Designing a nanobody against a glyoxalase-family protein

The target is a glyoxalase/bleomycin resistance protein/dioxygenase from Pseudomonadota.

Target sequence: MAVQLNHTIVWSSDQTMSARFLAEILGRPAPTRFGHFDVVELDNGVSLDFADAKGSIHPQHYAFLISDADFDAVLSRIRERGLEYWADPMRHRPGEINHNNGGRGVYFPDPDGHFLEVITRPYGSSAAEPVASG

Starting nanobody, numbered sequentially along the chain: EVQLVESGGGLVQPGGSLRLSCTASGMIFSIYIMGWYRQAPGNQRELAATITSRDTTNYADSVKGRFTISRDKNTVYLQMNSLKPEDTAVYYCHLYLLDPGGRFKAYWGQGTQVTVSS

Predicted structure:
Amino acid sequence: MAVQLNHTIVWSSDQTMSARFLAEILGRPAPTRFGHFDVVELDNGVSLDFADAKGSIHPQHYAFLISDADFDAVLSRIRERGLEYWADPMRHRPGEINHNNGGRGVYFPDPDGHFLEVITRPYGSSAAEPVASG
Amino acid sequence: EVQLVESGGGLVQPGGSLRLSCTASGMIFSIYIMGWYRQAPGNQRELAATITSRDTTNYADSVKGRFTISRDKNTVYLQMNSLKPEDTAVYYCHLYLLDPGGRFKAYWGQGTQVTVSS
Repeated sequence: MAVQLNHTIVWSSDQTMSARFLAEILGRPAPTRFGHFDVVELDNGVSLDFADAKGSIHPQHYAFLISDADFDAVLSRIRERGLEYWADPMRHRPGEINHNNGGRGVYFPDPDGHFLEVITRPYGSSAAEPVASG
Repeated sequence: EVQLVESGGGLVQPGGSLRLSCTASGMIFSIYIMGWYRQAPGNQRELAATITSRDTTNYADSVKGRFTISRDKNTVYLQMNSLKPEDTAVYYCHLYLLDPGGRFKAYWGQGTQVTVSS
């Protein structure tokens, strides 16, 4: 069996709000409760398990691979909700998207400063390679 | 619609203190994250401190132990002690909230200048 990420914890100041934020932006179903977590499940079976932090929240980076059609919807939801976004992780290009790896990408923060990214092509793709079906 | 009203900025000497306040007028639900982001000249806007409607706080490492965020009803306060020149920035009140229709919304204040200078 190949090694696969199954789940990870996302520390939050309010797990209900943070899970709903991500689900809404990504167009995922409403979070479900699992034990003490609010869970956002991705299409590849990986789950993000949101939990209330007891101390400082150190920002993490999460990148999500999505279709071109979904990218337009995600960007629209980001804009409609007044969220800041950038083409790059250093925040040098505000209000822009990038075309890295022959696709599109954008960075935006979650409510606790976790730095999120959506991309339409995996890192290392060339513009000449077709996007995997899916 | 929600409006954010900020106050409390100004000029202080290093080591001094300021207290910022931000009131969210028109807010009618109980689930939110509110606080301040700051932007120094030539830099990106960065989280300084936030507090939730359940009183959970989050601070940037650069301000821990010097800044204290608190709230009273729909007003949040940022007590800034032991101010350093590096704290010079425009401080923007920010609100993430879940409205009665179940939609997430974010709001920004107009910003208030804090200048720490000898």

All structures and effects on binding described here are computed estimates, and none has been tested by experiment.

1. What does Thr56Ser do in the binder's CDR2, given that the starting design has no reliable pose from which to read contacts? The calculation is about indifferent. Removing a methyl group leaves the pose uncertain, and the start remains the working design.

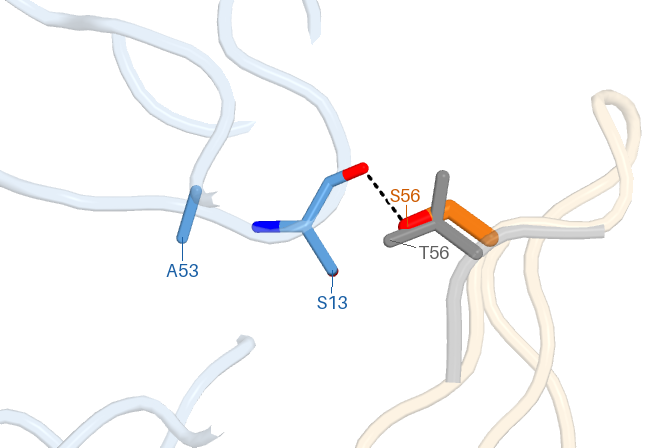
Thr56Ser near target Ser13 and Ala53, with the old side chain gray, the new one orange and target residues blue. Throughout, dashed lines are the polar contacts of just the one model drawn; the discussion ignores those that don't recur across predictions.

2. How does CDR3 respond to Leu97Pro + Ala106Ser, at positions with no established partners? The variant is disfavored by the calculation. Proline restricts the backbone and may distort the loop, but without a trustworthy pose neither mutation can be singled out.

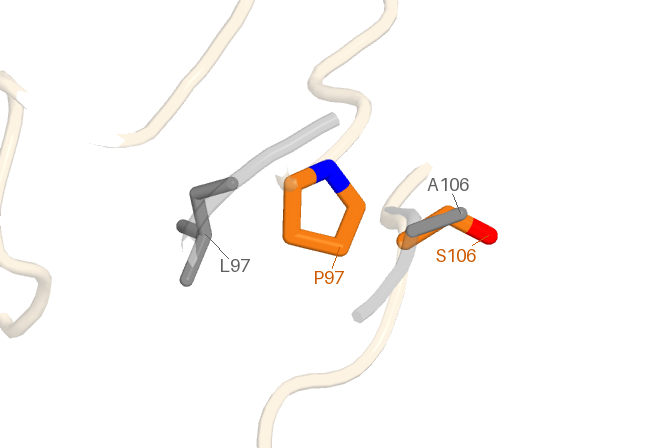
Leu97Pro + Ala106Ser, with the old binder laid onto the new pose and no target residue close enough to draw.

3. What about Leu97Gly + Lys105Arg + Ala106Gly, in the same unplaced loop? This combination is expected to hurt. The pose stays unresolved, so the idea that the glycines make CDR3 too flexible is only a guess.

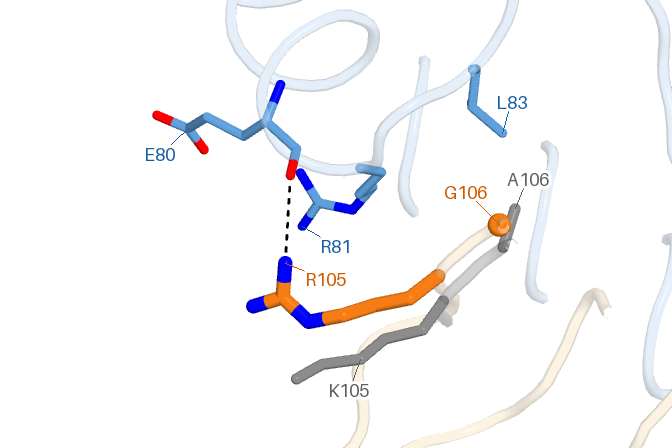
Ala106Gly and Lys105Arg near target Glu80, Arg81 and Leu83.

4. Back in CDR2, where contacts are still unknown, what comes of Arg54Lys + Thr56Val? The calculation favors the pair, and it becomes the working design. A credible pose appears, with Lys54 forming a salt bridge to target Asp14 and Val56 packing against target Ser13. A charge pair beside a small nonpolar contact plausibly anchors the loop, though the two mutations share the credit.

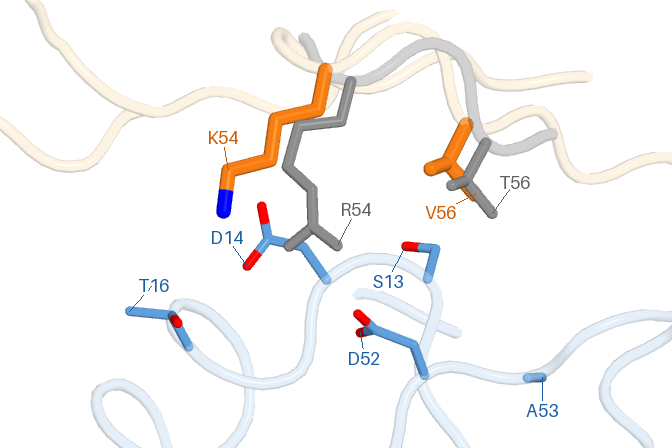
Arg54Lys + Thr56Val near target Ser13, Asp14 and Asp52.

5. Binder Ile33, in CDR1, rests on Met17 in a target helix, while Gly102, in CDR3, grazes target Glu24. How does Ile33Glu + Gly102Asp fare? It is strongly disfavored by the calculation, and the pose becomes unreliable. The new acids may be repelled by target Asp112 and Glu24, respectively.

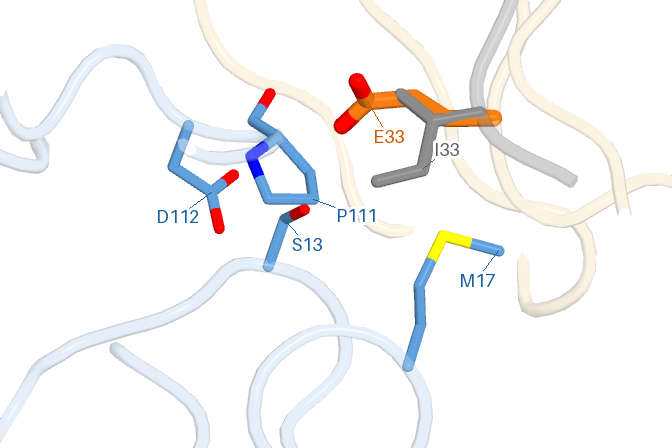
Ile33Glu near target Ser13, Met17, Pro111 and Asp112, with the variant laid onto the earlier design's pose.

6. Besides Ile33 on target Met17, binder Leu98 packs against Met17 and Arg20, and Lys105 brushes Glu80 and Arg81. What follows from Ile33Glu + Leu98Asp + Lys105Ser? The variant is expected to hurt badly, and again no dependable pose remains. Burying acids in place of two nonpolar side chains is probably costly. Glu33 is a suspect shared with the previous variant, but it is never tested alone.

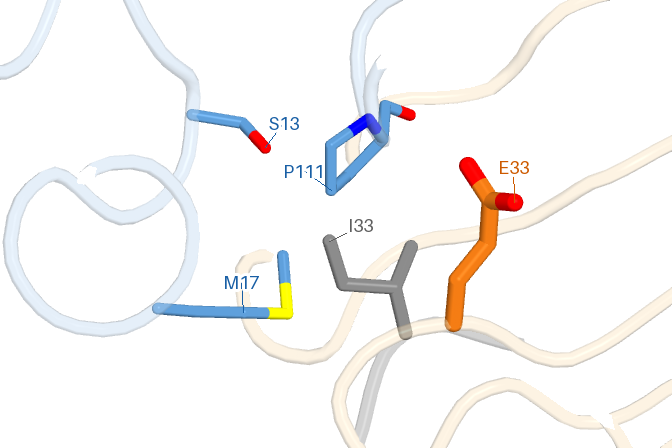
Ile33Glu near target Ser13, Met17 and Pro111.

7. What happens with Tyr32Arg + Leu98Ile, when binder Tyr32 only skims target Met17 and Leu98 lies on Met17 and Arg20? The predicted result is about even, so the working design stays. Arg32 pairs with target Asp14 and packs on Met17, and the Gly102 backbone gains a hydrogen bond to Arg20. However, Ile98 hardly reaches Arg20, and binder Ile31 and Val56 lose their packing. Gains and losses seem to cancel.

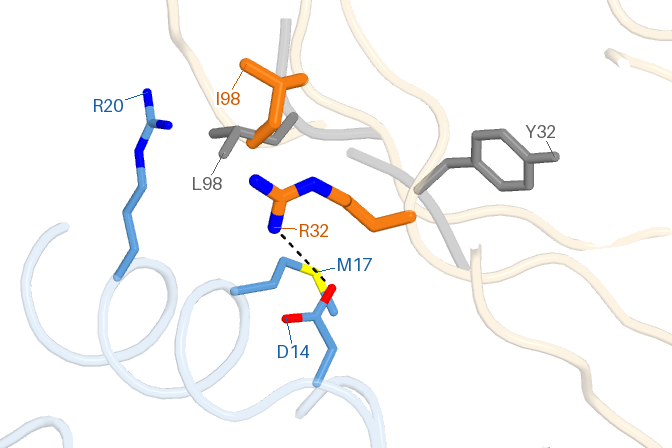
Tyr32Arg + Leu98Ile near target Asp14, Met17 and Arg20.

8. Binder Ser30 has no steady partner, Ile33 sits on target Met17, and Lys105 lightly meets Glu80 and Arg81. What is the effect of Ser30Arg + Ile33Lys + Lys105Arg? The set is expected to help and is carried forward. Lys33 forms a salt bridge with target Asp112 and hydrogen bonds to Ser13 and the Pro111 backbone. Arg105 bonds to the backbone of target Glu80, while Arg30 just grazes Met17. Binder Tyr32 and Lys54 gain packing as Ile31 loses it. The oxygen-rich site around position 33 appears to suit a positive donor, although no mutation is isolated.

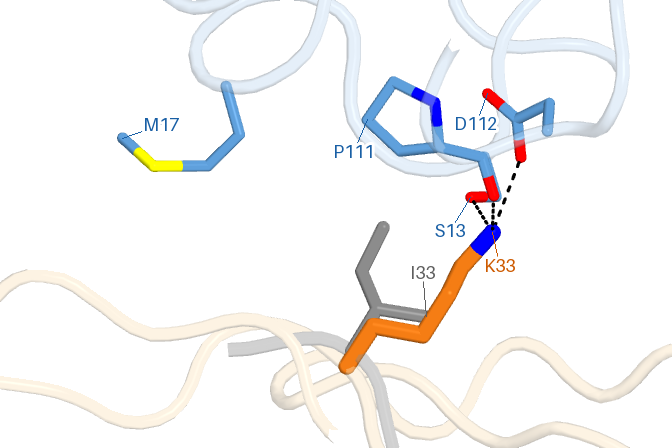
Ile33Lys near target Ser13, Met17, Pro111 and Asp112.

9. In CDR3, Arg103 pairs with target Glu80 but lies near the like-charged Arg81, and Phe104 packs on Phe21 and Glu24. Where does Arg103Ala + Phe104Met lead? The calculation disfavors it. Ala103 makes only glancing contacts, Met104 settles on target Met17, Phe21 and Pro111, and binder Lys54 loses its bridge to Asp14. The lost charge pairs and aromatic ring likely outweigh any relief from repulsion.

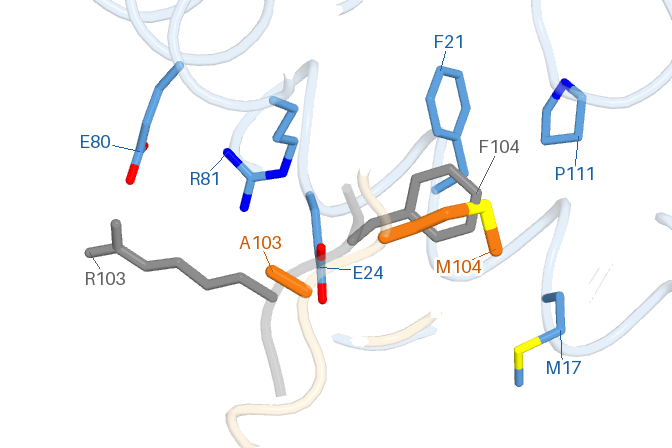
Arg103Ala + Phe104Met near target Met17, Phe21, Glu24, Glu80 and Arg81.

10. Binder Ala106 shares a backbone-to-backbone hydrogen bond with target Arg81. What does Ala106Ser do on its own? This small change is expected to hurt a great deal, and the pose is no longer credible. The contacts do not explain why, since serine could make the same backbone bond.

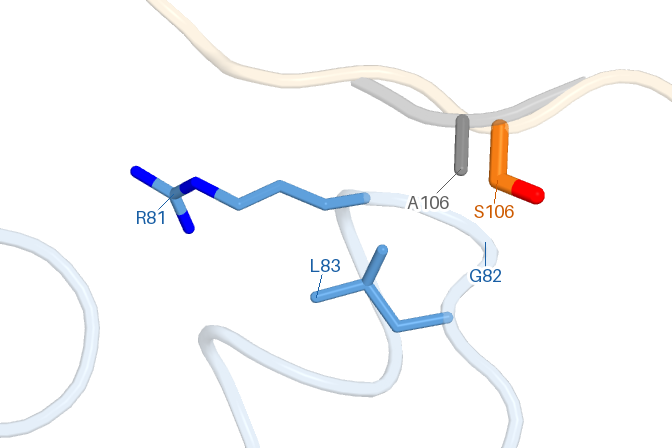
Ala106Ser near target Arg81, Gly82 and Leu83.

11. With binder Lys33 bonded to target Ser13, Pro111 and Asp112, and Thr52 of CDR2 just touching Ser13, how does Lys33Arg + Thr52Pro turn out? It is heavily disfavored by the calculation and has no reliable pose. Arginine keeps the charge but may fit poorly where lysine's compact tip sits, or proline may bend CDR2 out of place.

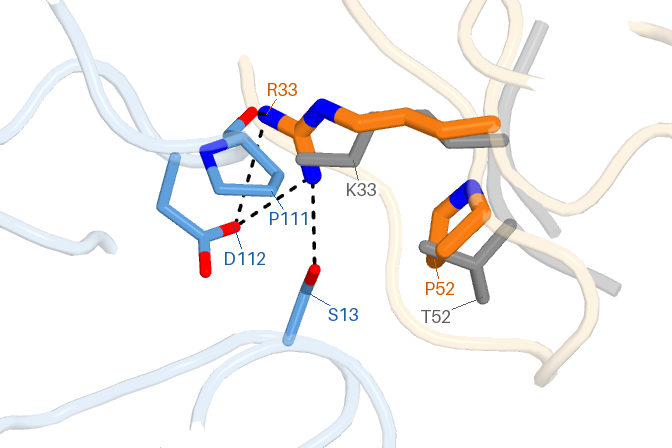
Lys33Arg + Thr52Pro near target Ser13, Pro111 and Asp112.

12. Tyr96, at the base of the binder's CDR3, leans on Pro111 in a target loop. What does Tyr96Leu bring? The mutation is favored by the calculation and joins the working design. Leu96 keeps the Pro111 contact, and binder Tyr32 gains a hydrogen bond to Ser13, though Lys33 gives up its bridge to Asp112. A smaller nonpolar side chain may let the neighboring loops seat more comfortably.

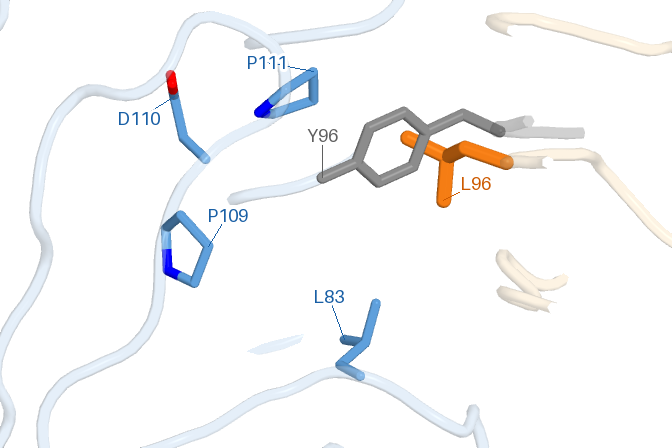
Tyr96Leu near target Leu83, Pro109, Asp110 and Pro111.

13. How is Leu98Asp + Ala106Glu received, given that binder Leu98 covers target Met17 and Arg20 and Ala106 holds the Arg81 backbone? It is expected to hurt severely. Asp98 does form a salt bridge with Arg20. Glu106 keeps the backbone bond, packs on target Leu83 and bonds to the Glu84 backbone, but sits near that residue's negative charge. Binder Tyr32 shifts to Arg20, abandoning Ser13, Asp14 and Pro111. Repulsion and lost packing probably cost more than the new bonds return.

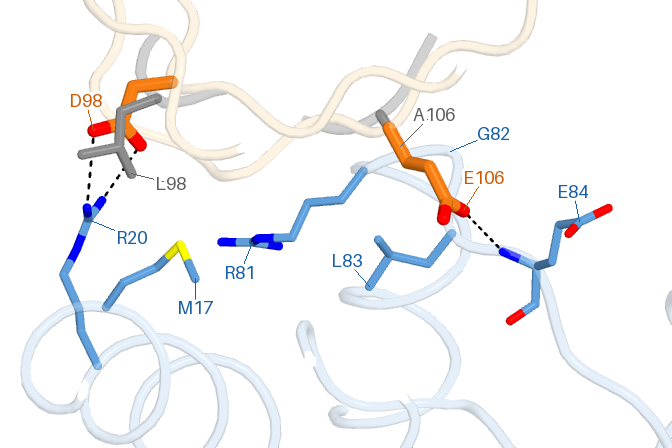
Leu98Asp + Ala106Glu near target Met17, Arg20, Arg81, Leu83 and Glu84.

14. Binder Tyr32 now bonds to target Ser13 and packs on Asp14, Met17 and Pro111, while Gly102 reaches Arg20 through its backbone. What results from Tyr32Asn + Gly102Glu? The calculation strongly favors the pair, which becomes the working design. Glu102 makes a salt bridge with Arg20, Asn32 keeps only the Met17 packing, and binder Leu98 leaves Met17. The charge pair is an appealing explanation, but removing the bulky ring may matter too. The earlier Asp102 came with Glu33 and has a shorter reach, so the results need not conflict.

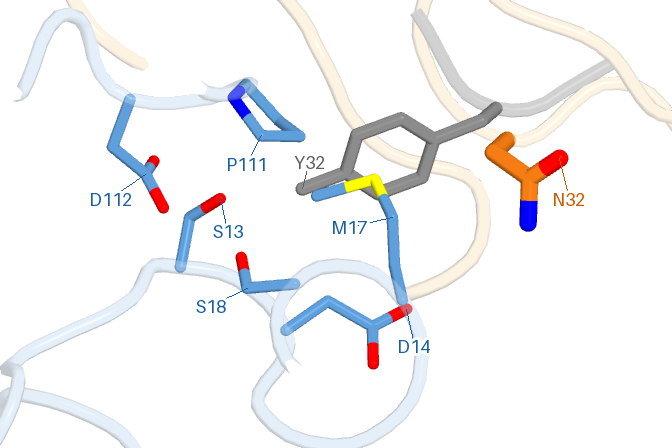
Tyr32Asn near target Ser13, Asp14, Met17 and Pro111.

15. What does Asn32Val + Lys54His do, when binder Asn32 lies on target Met17 and Lys54 both packs and pairs with Asp14? The variant is sharply disfavored by the calculation. Val32 still meets Met17, but His54 offers Asp14 only a hydrogen bond. Trading a long cation for a mostly neutral ring is the likelier cause, though valine may contribute.

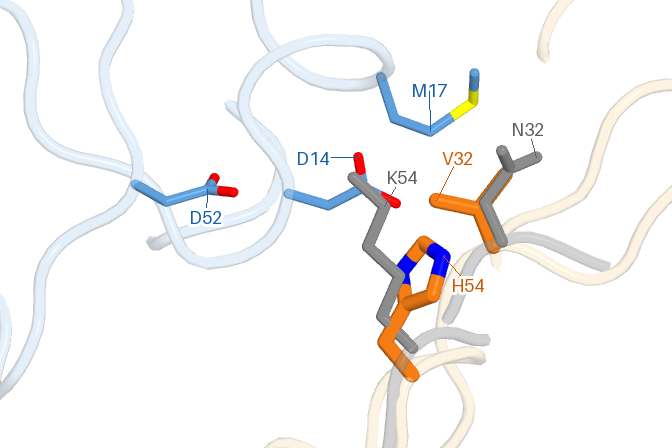
Asn32Val + Lys54His near target Asp14, Met17 and Asp52.

16. Binder Phe104 spans target Met17, Arg20, Phe21 and Glu24, and its backbone bonds to Glu24. How does Phe104His compare? It is expected to hurt greatly. His104 keeps the backbone bond and adds another hydrogen bond to Glu24, yet packs only on Arg20 and Phe21. This helix face seems to need a broad nonpolar ring more than an extra polar bond.

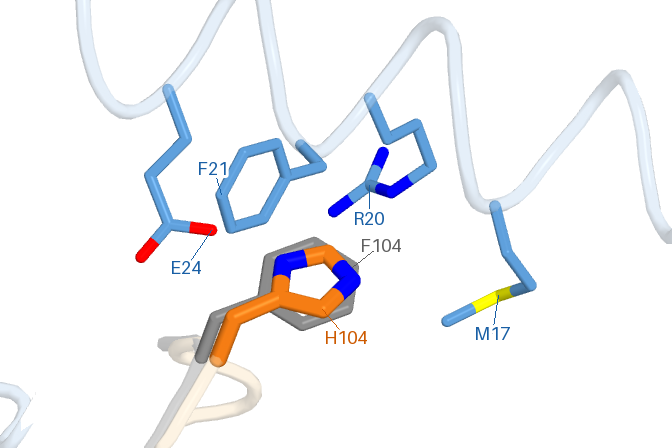
Phe104His near target Met17, Arg20, Phe21 and Glu24.

The best design overall is variant 14, which has a confidently modeled interface and is strongly favored over the start. It carries Ser30Arg + Tyr32Asn + Ile33Lys + Arg54Lys + Thr56Val + Tyr96Leu + Gly102Glu + Lys105Arg.

Final sequence: EVQLVESGGGLVQPGGSLRLSCTASGMIFRINKMGWYRQAPGNQRELAATITSKDVTNYADSVKGRFTISRDKNTVYLQMNSLKPEDTAVYYCHLLLLDPGERFRAYWGQGTQVTVSS

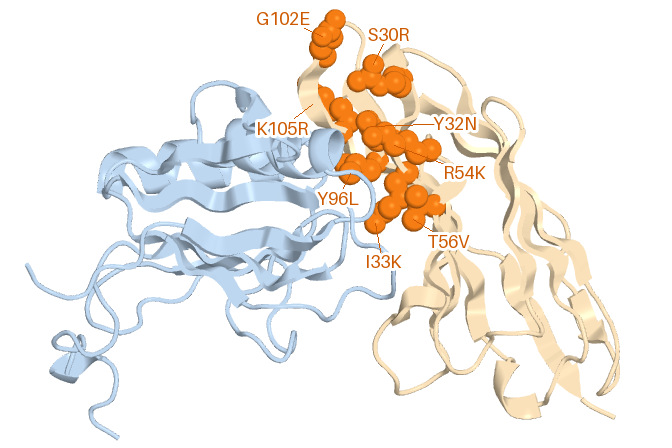
The final complex, with the target pale blue, the binder pale orange and side chains that differ from the start as orange spheres.

On the target helix running through Met17 to Glu24, the predictions favor a large nonpolar ring at binder position 104, a glutamate at 102 facing Arg20, and asparagine at 32 against Met17. In the neighboring target loops, they favor Lys54 paired with Asp14, Val56 on Ser13, and Leu96 and Lys33 meeting Pro111 through packing and a backbone hydrogen bond, respectively. Binder Arg105 and Ala106 hold the backbone of target Glu80 and Arg81, while framework Arg45 and Trp108 engage Glu84 and Gln44 bonds to the backbone of Met90 and Arg91.

The clearest changes to avoid are histidine at 104 and serine at 106, each disfavored alone. Acids at 33, 98 and 106, histidine at 54 and prolines at 52 and 97 are also suspect, though only tested alongside other mutations. A new salt bridge or hydrogen bond is not expected to help reliably when it costs nonpolar packing.